A threonine, polar among a cluster of isoleucines, marked the strand surface of the target, a GIY-YIG domain-containing protein from Gammaproteobacteria. The site extended from these strands to a leucine-rich helix near the C terminus.

The target sequence was: MVKASLWIVYLIETDAGLYCGITTDMERRYQQHCKGTGAKFFRRAKPIRIAYTEIHPDRSRASKREYAIKQLPRKQKLALVNSASIYSQPIKRLLL

The starting design, a helical minibinder of 85 residues, was: SAQEAFFRASEGMSSEEAIEMLSEMLRFAPSLADRIRRAERELAKKKKLKKEEEEELEEDLEMARRYKPFFREFKRRVEEKVAAQ

Structure prediction before any mutation:
Amino acid sequence: MVKASLWIVYLIETDAGLYCGITTDMERRYQQHCKGTGAKFFRRAKPIRIAYTEIHPDRSRASKREYAIKQLPRKQKLALVNSASIYSQPIKRLLL
Amino acid sequence: SAQEAFFRASEGMSSEEAIEMLSEMLRFAPSLADRIRRAERELAKKKKLKKEEEEELEEDLEMARRYKPFFREFKRRVEEKVAAQ
Repeated sequence: MVKASLWIVYLIETDAGLYCGITTDMERRYQQHCKGTGAKFFRRAKPIRIAYTEIHPDRSRASKREYAIKQLPRKQKLALVNSASIYSQPIKRLLL
Repeated sequence: SAQEAFFRASEGMSSEEAIEMLSEMLRFAPSLADRIRRAERELAKKKKLKKEEEEELEEDLEMARRYKPFFREFKRRVEEKVAAQ
């Protein structure tokens, strides 16, 4: 039986702009980018923070979404980033 | 507990709803890390935080400790829900 992993589409804020990628493990991938062992882009650009994530049930959907996000103007990528903060209070209550 | 009640309630979520909630949880962790880093910079600068700032930092640190096992368990449940479709 093959078990599907959830896929993450992400934006990372960097000193050279917003970087879009996909992964099944955001923490591992982010650390790779920070150490310079990730994408070539990060050899010359410093990751500042994970600015946006969304989860998809399979790689195909995540890849299609990644492509779509990469085509967005910077203003629309920033709109995604700004929309991400509105639900943090319910999660905070679950952790305390 | 609130987490146990949440997990029970989550059994009735659609896969789409559960995935969206998991996405929100994933976005929460970097925000928490940013708040902790800001407080640590102020502490290094002033060597002391105000009472309120110290309480916020302690709360954020506790949330960080609890976040990883909570996220891991919900992710596991969401993966099972998706696989069952």

The binder's second helix lay across that threonine, target T53, and its neighbours I8, I50 and I55, while the first and third helices met target L94 and L95. All structures and changes in binding were computed, and none was measured. Each mutant was compared with the template, the best design at that point, beginning with the starting sequence.

The D34->N form of the binder was predicted to grip the target less tightly and was discarded. At this second-helix position, aspartate and asparagine alike only grazed target R49. Elsewhere, binder R27 lost its packing against target T53, and binder R35 approached the like-charged target K92, but the contacts at position 34 itself did not explain the loss.

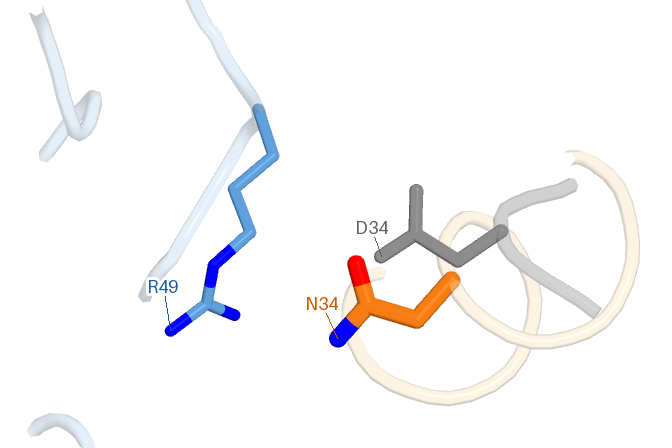
Binder D34->N beside target R49, with the old side chain in gray, the new one in orange and the target in blue. The close-ups each come from a single predicted structure, whose polar contacts are dashed; only those that persist from model to model count as bonds in the text.

With Q3->V present, the binder's predicted hold on the target stayed about the same, and the template was kept. In the first helix, glutamine had hydrogen-bonded to the backbone of target L94, whereas valine rested against that residue. The nonpolar contact may have offset both the lost bond and some thinning of contacts around target L95 and L96.

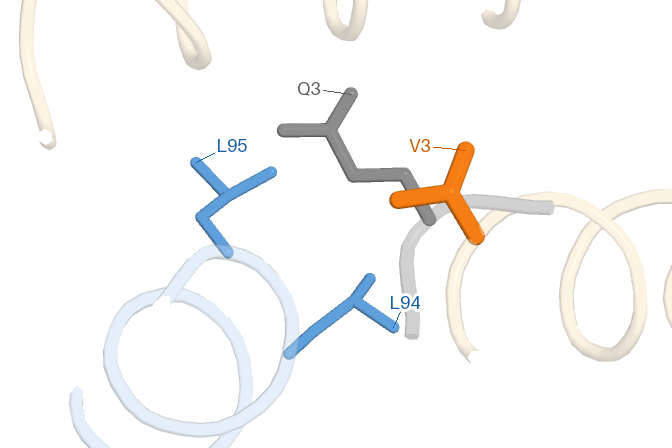
Binder Q3->V with target L94 and L95.

Following P30->D, the binder was predicted to bind far more strongly, and this mutant became the template. Aspartate preserved proline's contact with target I50 and added a hydrogen bond to target T53, although binder E59 lost its salt bridge to target K92. Proline lacks a backbone amide hydrogen and strains helices, so its removal from the second helix may have mattered more than the new bond.

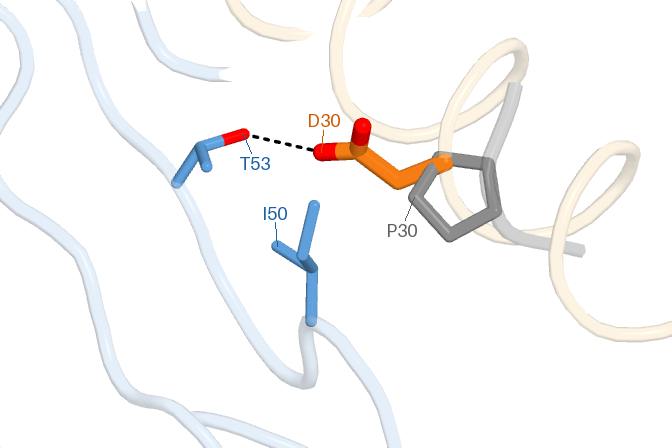
Binder P30->D with target I50 and T53.

The Y67->L mutant improved computed binding relative to the template and replaced it. Tyrosine had reached from the third helix to target I91 and L95, while leucine touched only L95. Binder Q3 also recovered a hydrogen bond to the backbone of target L94, lost in the previous step. A wholly nonpolar side chain plausibly suited this hydrophobic patch better than one bearing a hydroxyl.

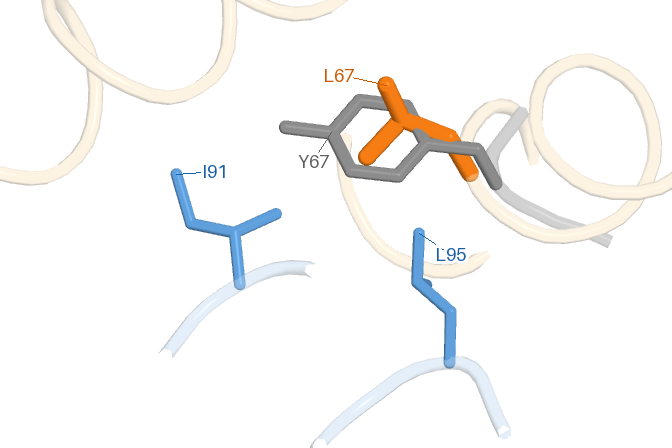
Binder Y67->L with target I91 and L95.

The I19->L form gripped the target about as tightly in the model and was not retained. Leucine kept the second helix in contact with target I55 and P57 and also reached target L6, while binder D30 lost its hydrogen bond to target T53. Either aliphatic shape appeared adequate for this nonpolar surface.

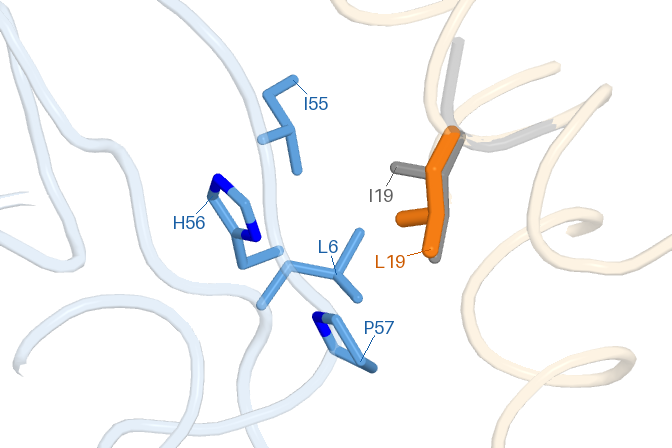
Binder I19->L among target L6, I55, H56 and P57.

When D30->N was present, the predicted hold was essentially unchanged, so aspartate stayed. Asparagine reproduced both the contact with target I50 and the hydrogen bond to target T53. Because the amide is similar in size but neutral, the earlier gain at this position probably did not depend on negative charge.

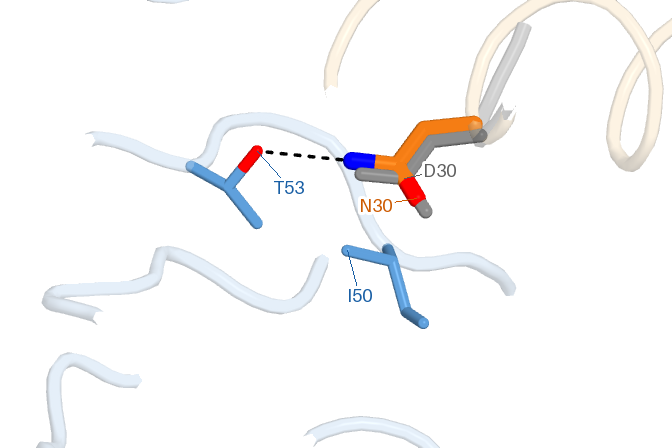
Binder D30->N beside target I50 and T53.

After R37->K, the binder was expected to bind about as strongly as before, and the template stood. Both side chains hydrogen-bonded from the second helix to the backbone of target I48, which suggested that either long, positively charged donor could serve.

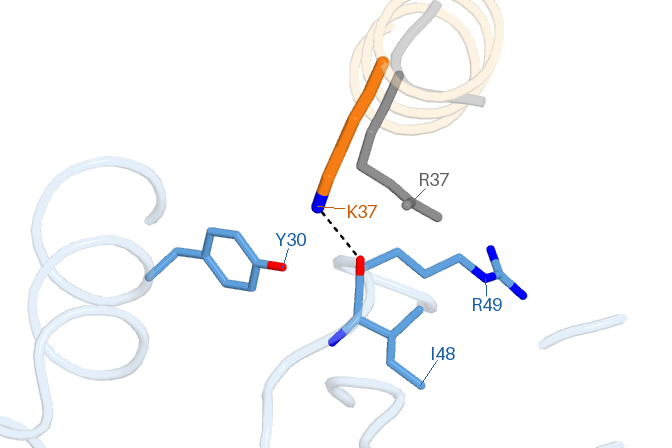
Binder R37->K near target Y30, I48 and R49.

The effect of R27->A was to reduce predicted binding, and the mutation was rejected. Arginine had extended from the second helix along target Y52 and T53 and hydrogen-bonded to the T53 backbone, whereas alanine scarcely reached T53. The loss probably reflected the removal of a side chain that offered the strand both a long packing surface and a polar tip.

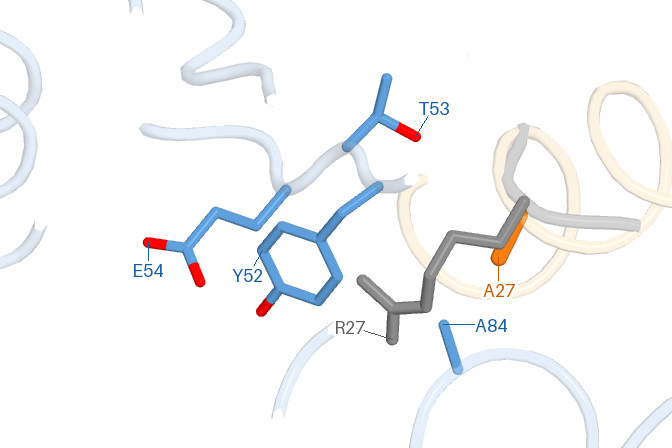
Binder R27->A with target Y52, T53, E54 and A84.

The L26->N form was modelled as gripping the target less tightly and was also dropped. Leucine, on the second helix, had nestled against target I8, T53 and I55, and asparagine exchanged that packing for a hydrogen bond to T53. A polar amide was apparently poor compensation for hydrophobic cover over the isoleucines, even with a bonding partner available.

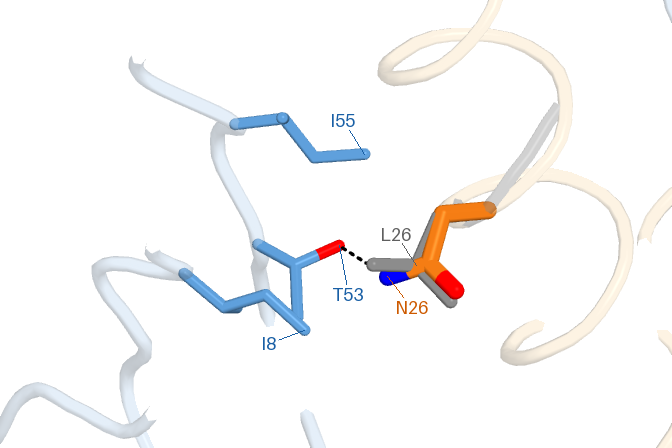
Binder L26->N among target I8, T53 and I55.

With G12->A in place, the computed hold remained much the same, and glycine was kept. Neither residue made a lasting contact with the target from this position in the first helix. Alanine generally favors helices more than glycine does, but no benefit was evident here.

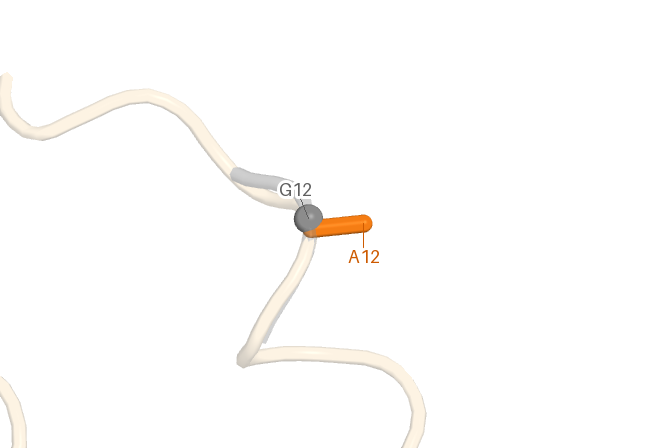
Binder G12->A, with no target residue close enough to be drawn.

Following D30->S, predicted binding was about as strong as before, leaving the template unchanged. Serine still touched target I50 but lacked aspartate's hydrogen bond to target T53, so that bond appeared dispensable. The similar showing of aspartate, asparagine and serine pointed to the replacement of proline by a small polar residue as the source of the earlier gain.

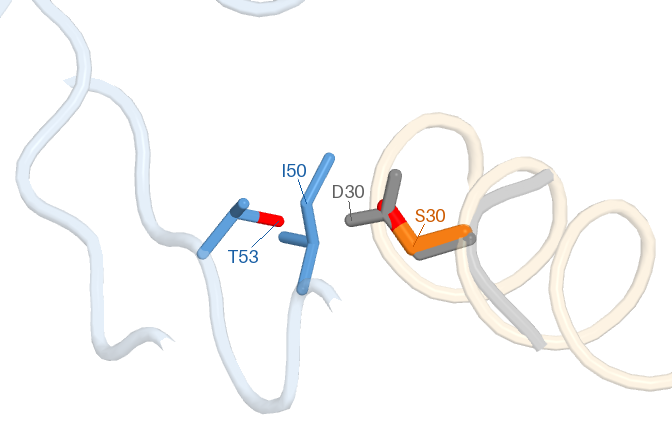
Binder D30->S next to target I50 and T53.

The E24->K mutant did essentially nothing to computed binding and was set aside. Glutamate, on the second helix, had hydrogen-bonded to target S85 and leaned against Y87, while lysine merely brushed target I91. Tolerance of both the lost contacts and the reversed charge suggested that this position contributed little.

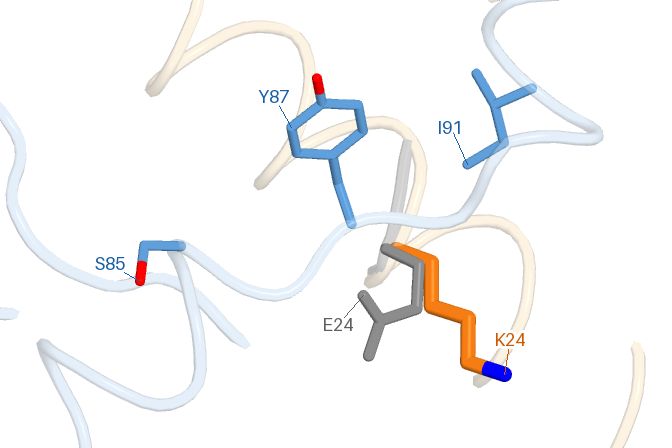
Binder E24->K with target S85, Y87 and I91.

The F6->I/L26->I/R27->L form was predicted to grip the target far less tightly and was rejected. In the first helix, binder I6 preserved the contact with target L94. Binder I26 kept target I8 but traded T53 and I55 for target M26, and binder L27 lay against target I50 and Y52 without arginine's bond to the T53 backbone. Binder S23 also moved its backbone-directed bond from target I55 to T53. The second helix may therefore have slipped along the strand, although no single mutation could be blamed.

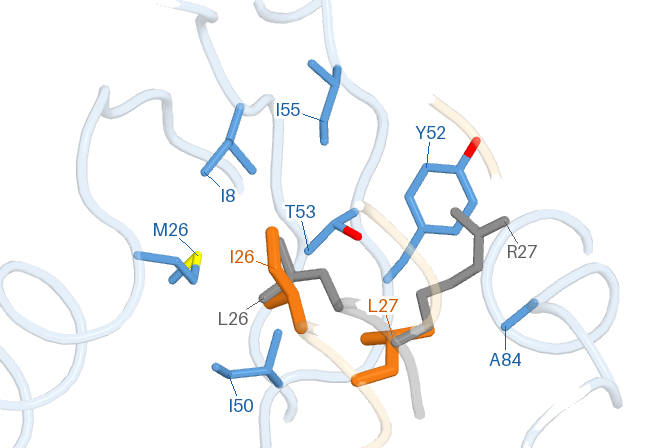
Binder R27->L and L26->I with target I8, M26, I50, Y52, T53 and I55.

When L67->F was introduced, the modelled hold was maintained, and leucine remained in the template. Both residues touched target L95, which binder F28 now reached as well. Since an aromatic ring was tolerated, the earlier disadvantage of tyrosine more likely came from its hydroxyl than from its bulk.

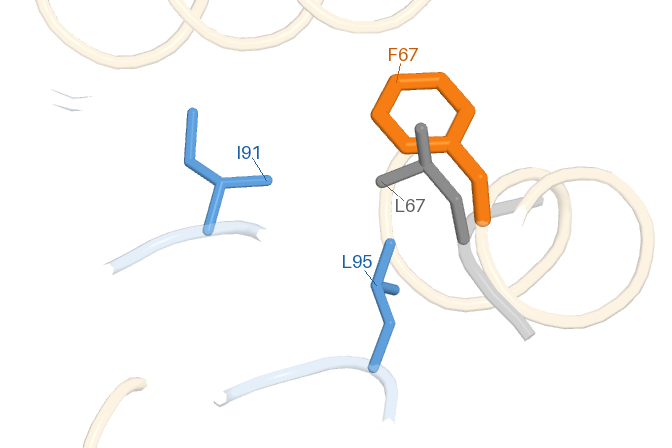
Binder L67->F beside target I91 and L95.

After F70->I, the binder was predicted to bind about as strongly, and the mutation was not adopted. Phenylalanine had spanned target L94 and L95 from the third helix, whereas isoleucine met only L94, and binder Q3 lost its hydrogen bond. A new contact between binder F28 and target L95 may have compensated.

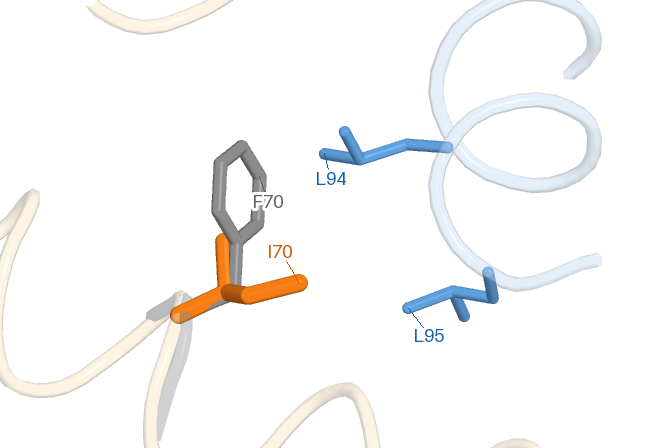
Binder F70->I with target L94 and L95.

The L22->A/E24->K/D34->N mutant improved predicted binding and became the template. Along the second helix, alanine largely gave up leucine's contact with target I55, and lysine stayed against target Y87 without glutamate's bond to S85. Asparagine kept aspartate's contact with target R49, reached I50 and hydrogen-bonded to its backbone, while binder R27 gained a bond to the backbone of target S85. These new bonds offered a possible explanation, but the credit could not be assigned. Alone, E24->K had been neutral and D34->N unfavorable, the latter while binder P30 was still present, so context probably mattered.

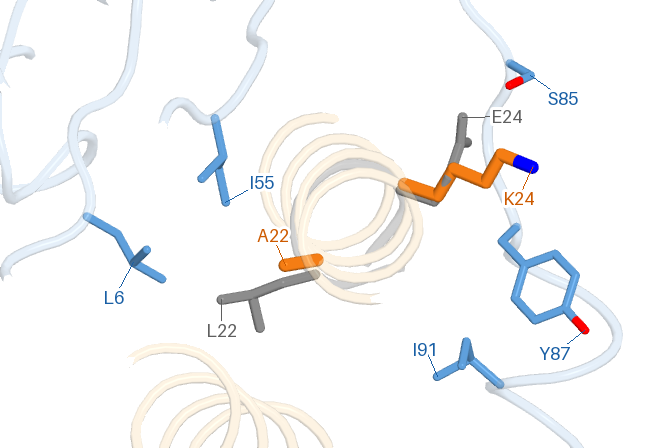
Binder E24->K and L22->A with target L6, I55, S85, Y87 and I91.

The I19->N/R27->Y/V82->A form was computed to grip the target far less tightly and was discarded. It could not be placed reliably on the target, so its contacts were unknown. In the template, binder I19 had covered target I55 and P57, third-helix V82 had touched P57, and binder R27 had bonded to the backbone of target T53 and S85. Losing hydrophobic cover and these bonds together was a plausible cause, though the individual effects were not separable.

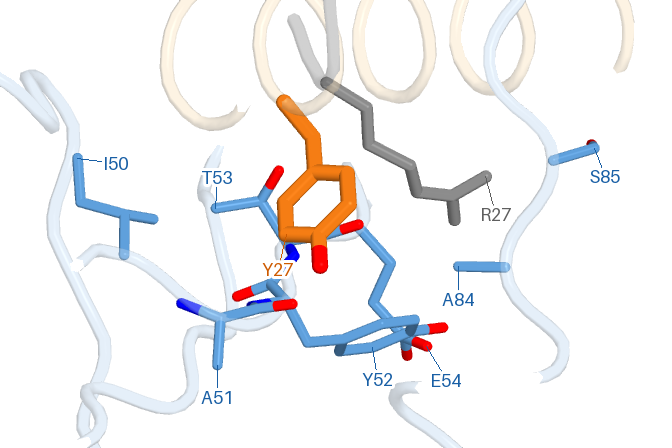
Binder R27->Y, laid onto the earlier design's pose, near target I50, Y52, T53, A84 and S85.

With F28->V present, the predicted hold changed little, and phenylalanine was kept. Its ring had stretched from the second helix across target S88, I91 and K92, whereas valine retained only I91, and binder R27 lost its bond to target S85. A modest nonpolar contact with I91 seemed sufficient.

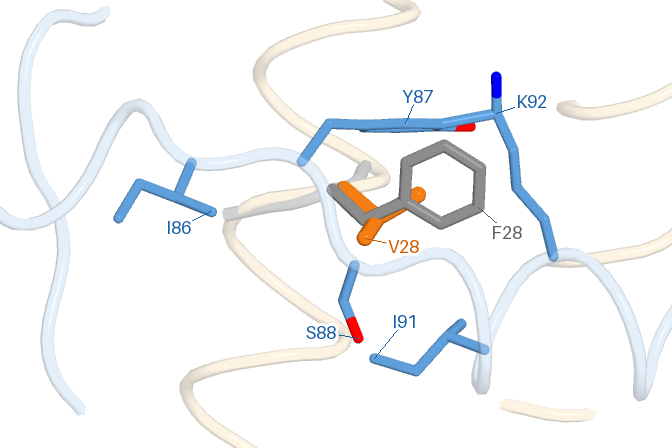
Binder F28->V with target I86, Y87, S88, I91 and K92.

The Q3->E mutant had essentially no effect on computed binding and was not carried forward. Glutamate lay against target L95 in place of glutamine's hydrogen bond to the L94 backbone, and binder M63 gained contact with target L96. As with valine, the result suggested that this bond was not essential.

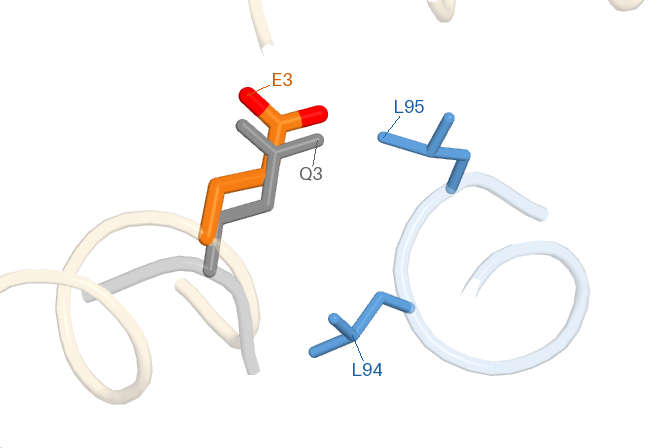
Binder Q3->E beside target L94 and L95.

The best design overall carried L22->A/E24->K/P30->D/D34->N/Y67->L. It was predicted to bind far better than the starting design, and its interface was modelled with confidence.

Its sequence was: SAQEAFFRASEGMSSEEAIEMASKMLRFADSLANRIRRAERELAKKKKLKKEEEEELEEDLEMARRLKPFFREFKRRVEEKVAAQ

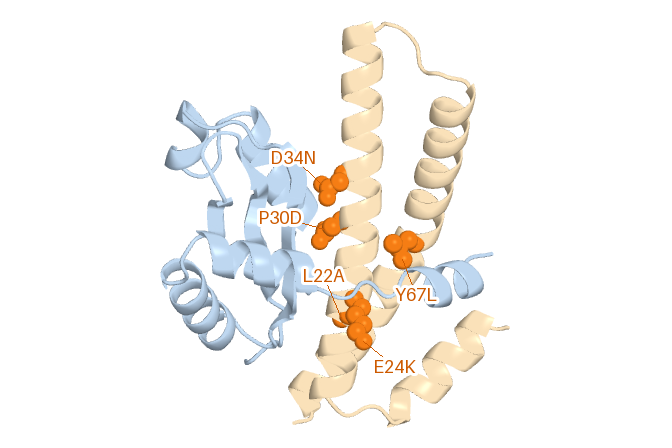
The final complex, with the target in pale blue, the binder in pale orange and the side chains that differ from the start as orange spheres.

Taken together, the predictions favored a binder whose second helix fitted closely against the strand around target T53. Binder position 26 was best served by leucine, covering target I8, T53 and I55, and position 27 by arginine, reaching the target backbone. Position 30 favored a small polar residue, with aspartate, asparagine and serine about equal, and position 19 accepted isoleucine or leucine over target I55 and P57. Asparagine at binder position 34 was favored only in the company of A22 and K24, on a template already carrying D30 and L67.

Against the target's C-terminal helix, the predictions favored nonpolar contact with I91, L94 and L95 but were lenient about shape. Leucine or phenylalanine served at binder position 67, phenylalanine or valine at 28, and phenylalanine or isoleucine at 70, while positions 3, 12, 24 and 37 tolerated the substitutions tried. They argued against proline at binder position 30, tyrosine at 67, a polar amide at 26 and truncation at 27, and most strongly against replacing R27 together with the hydrophobic residues that covered the strand.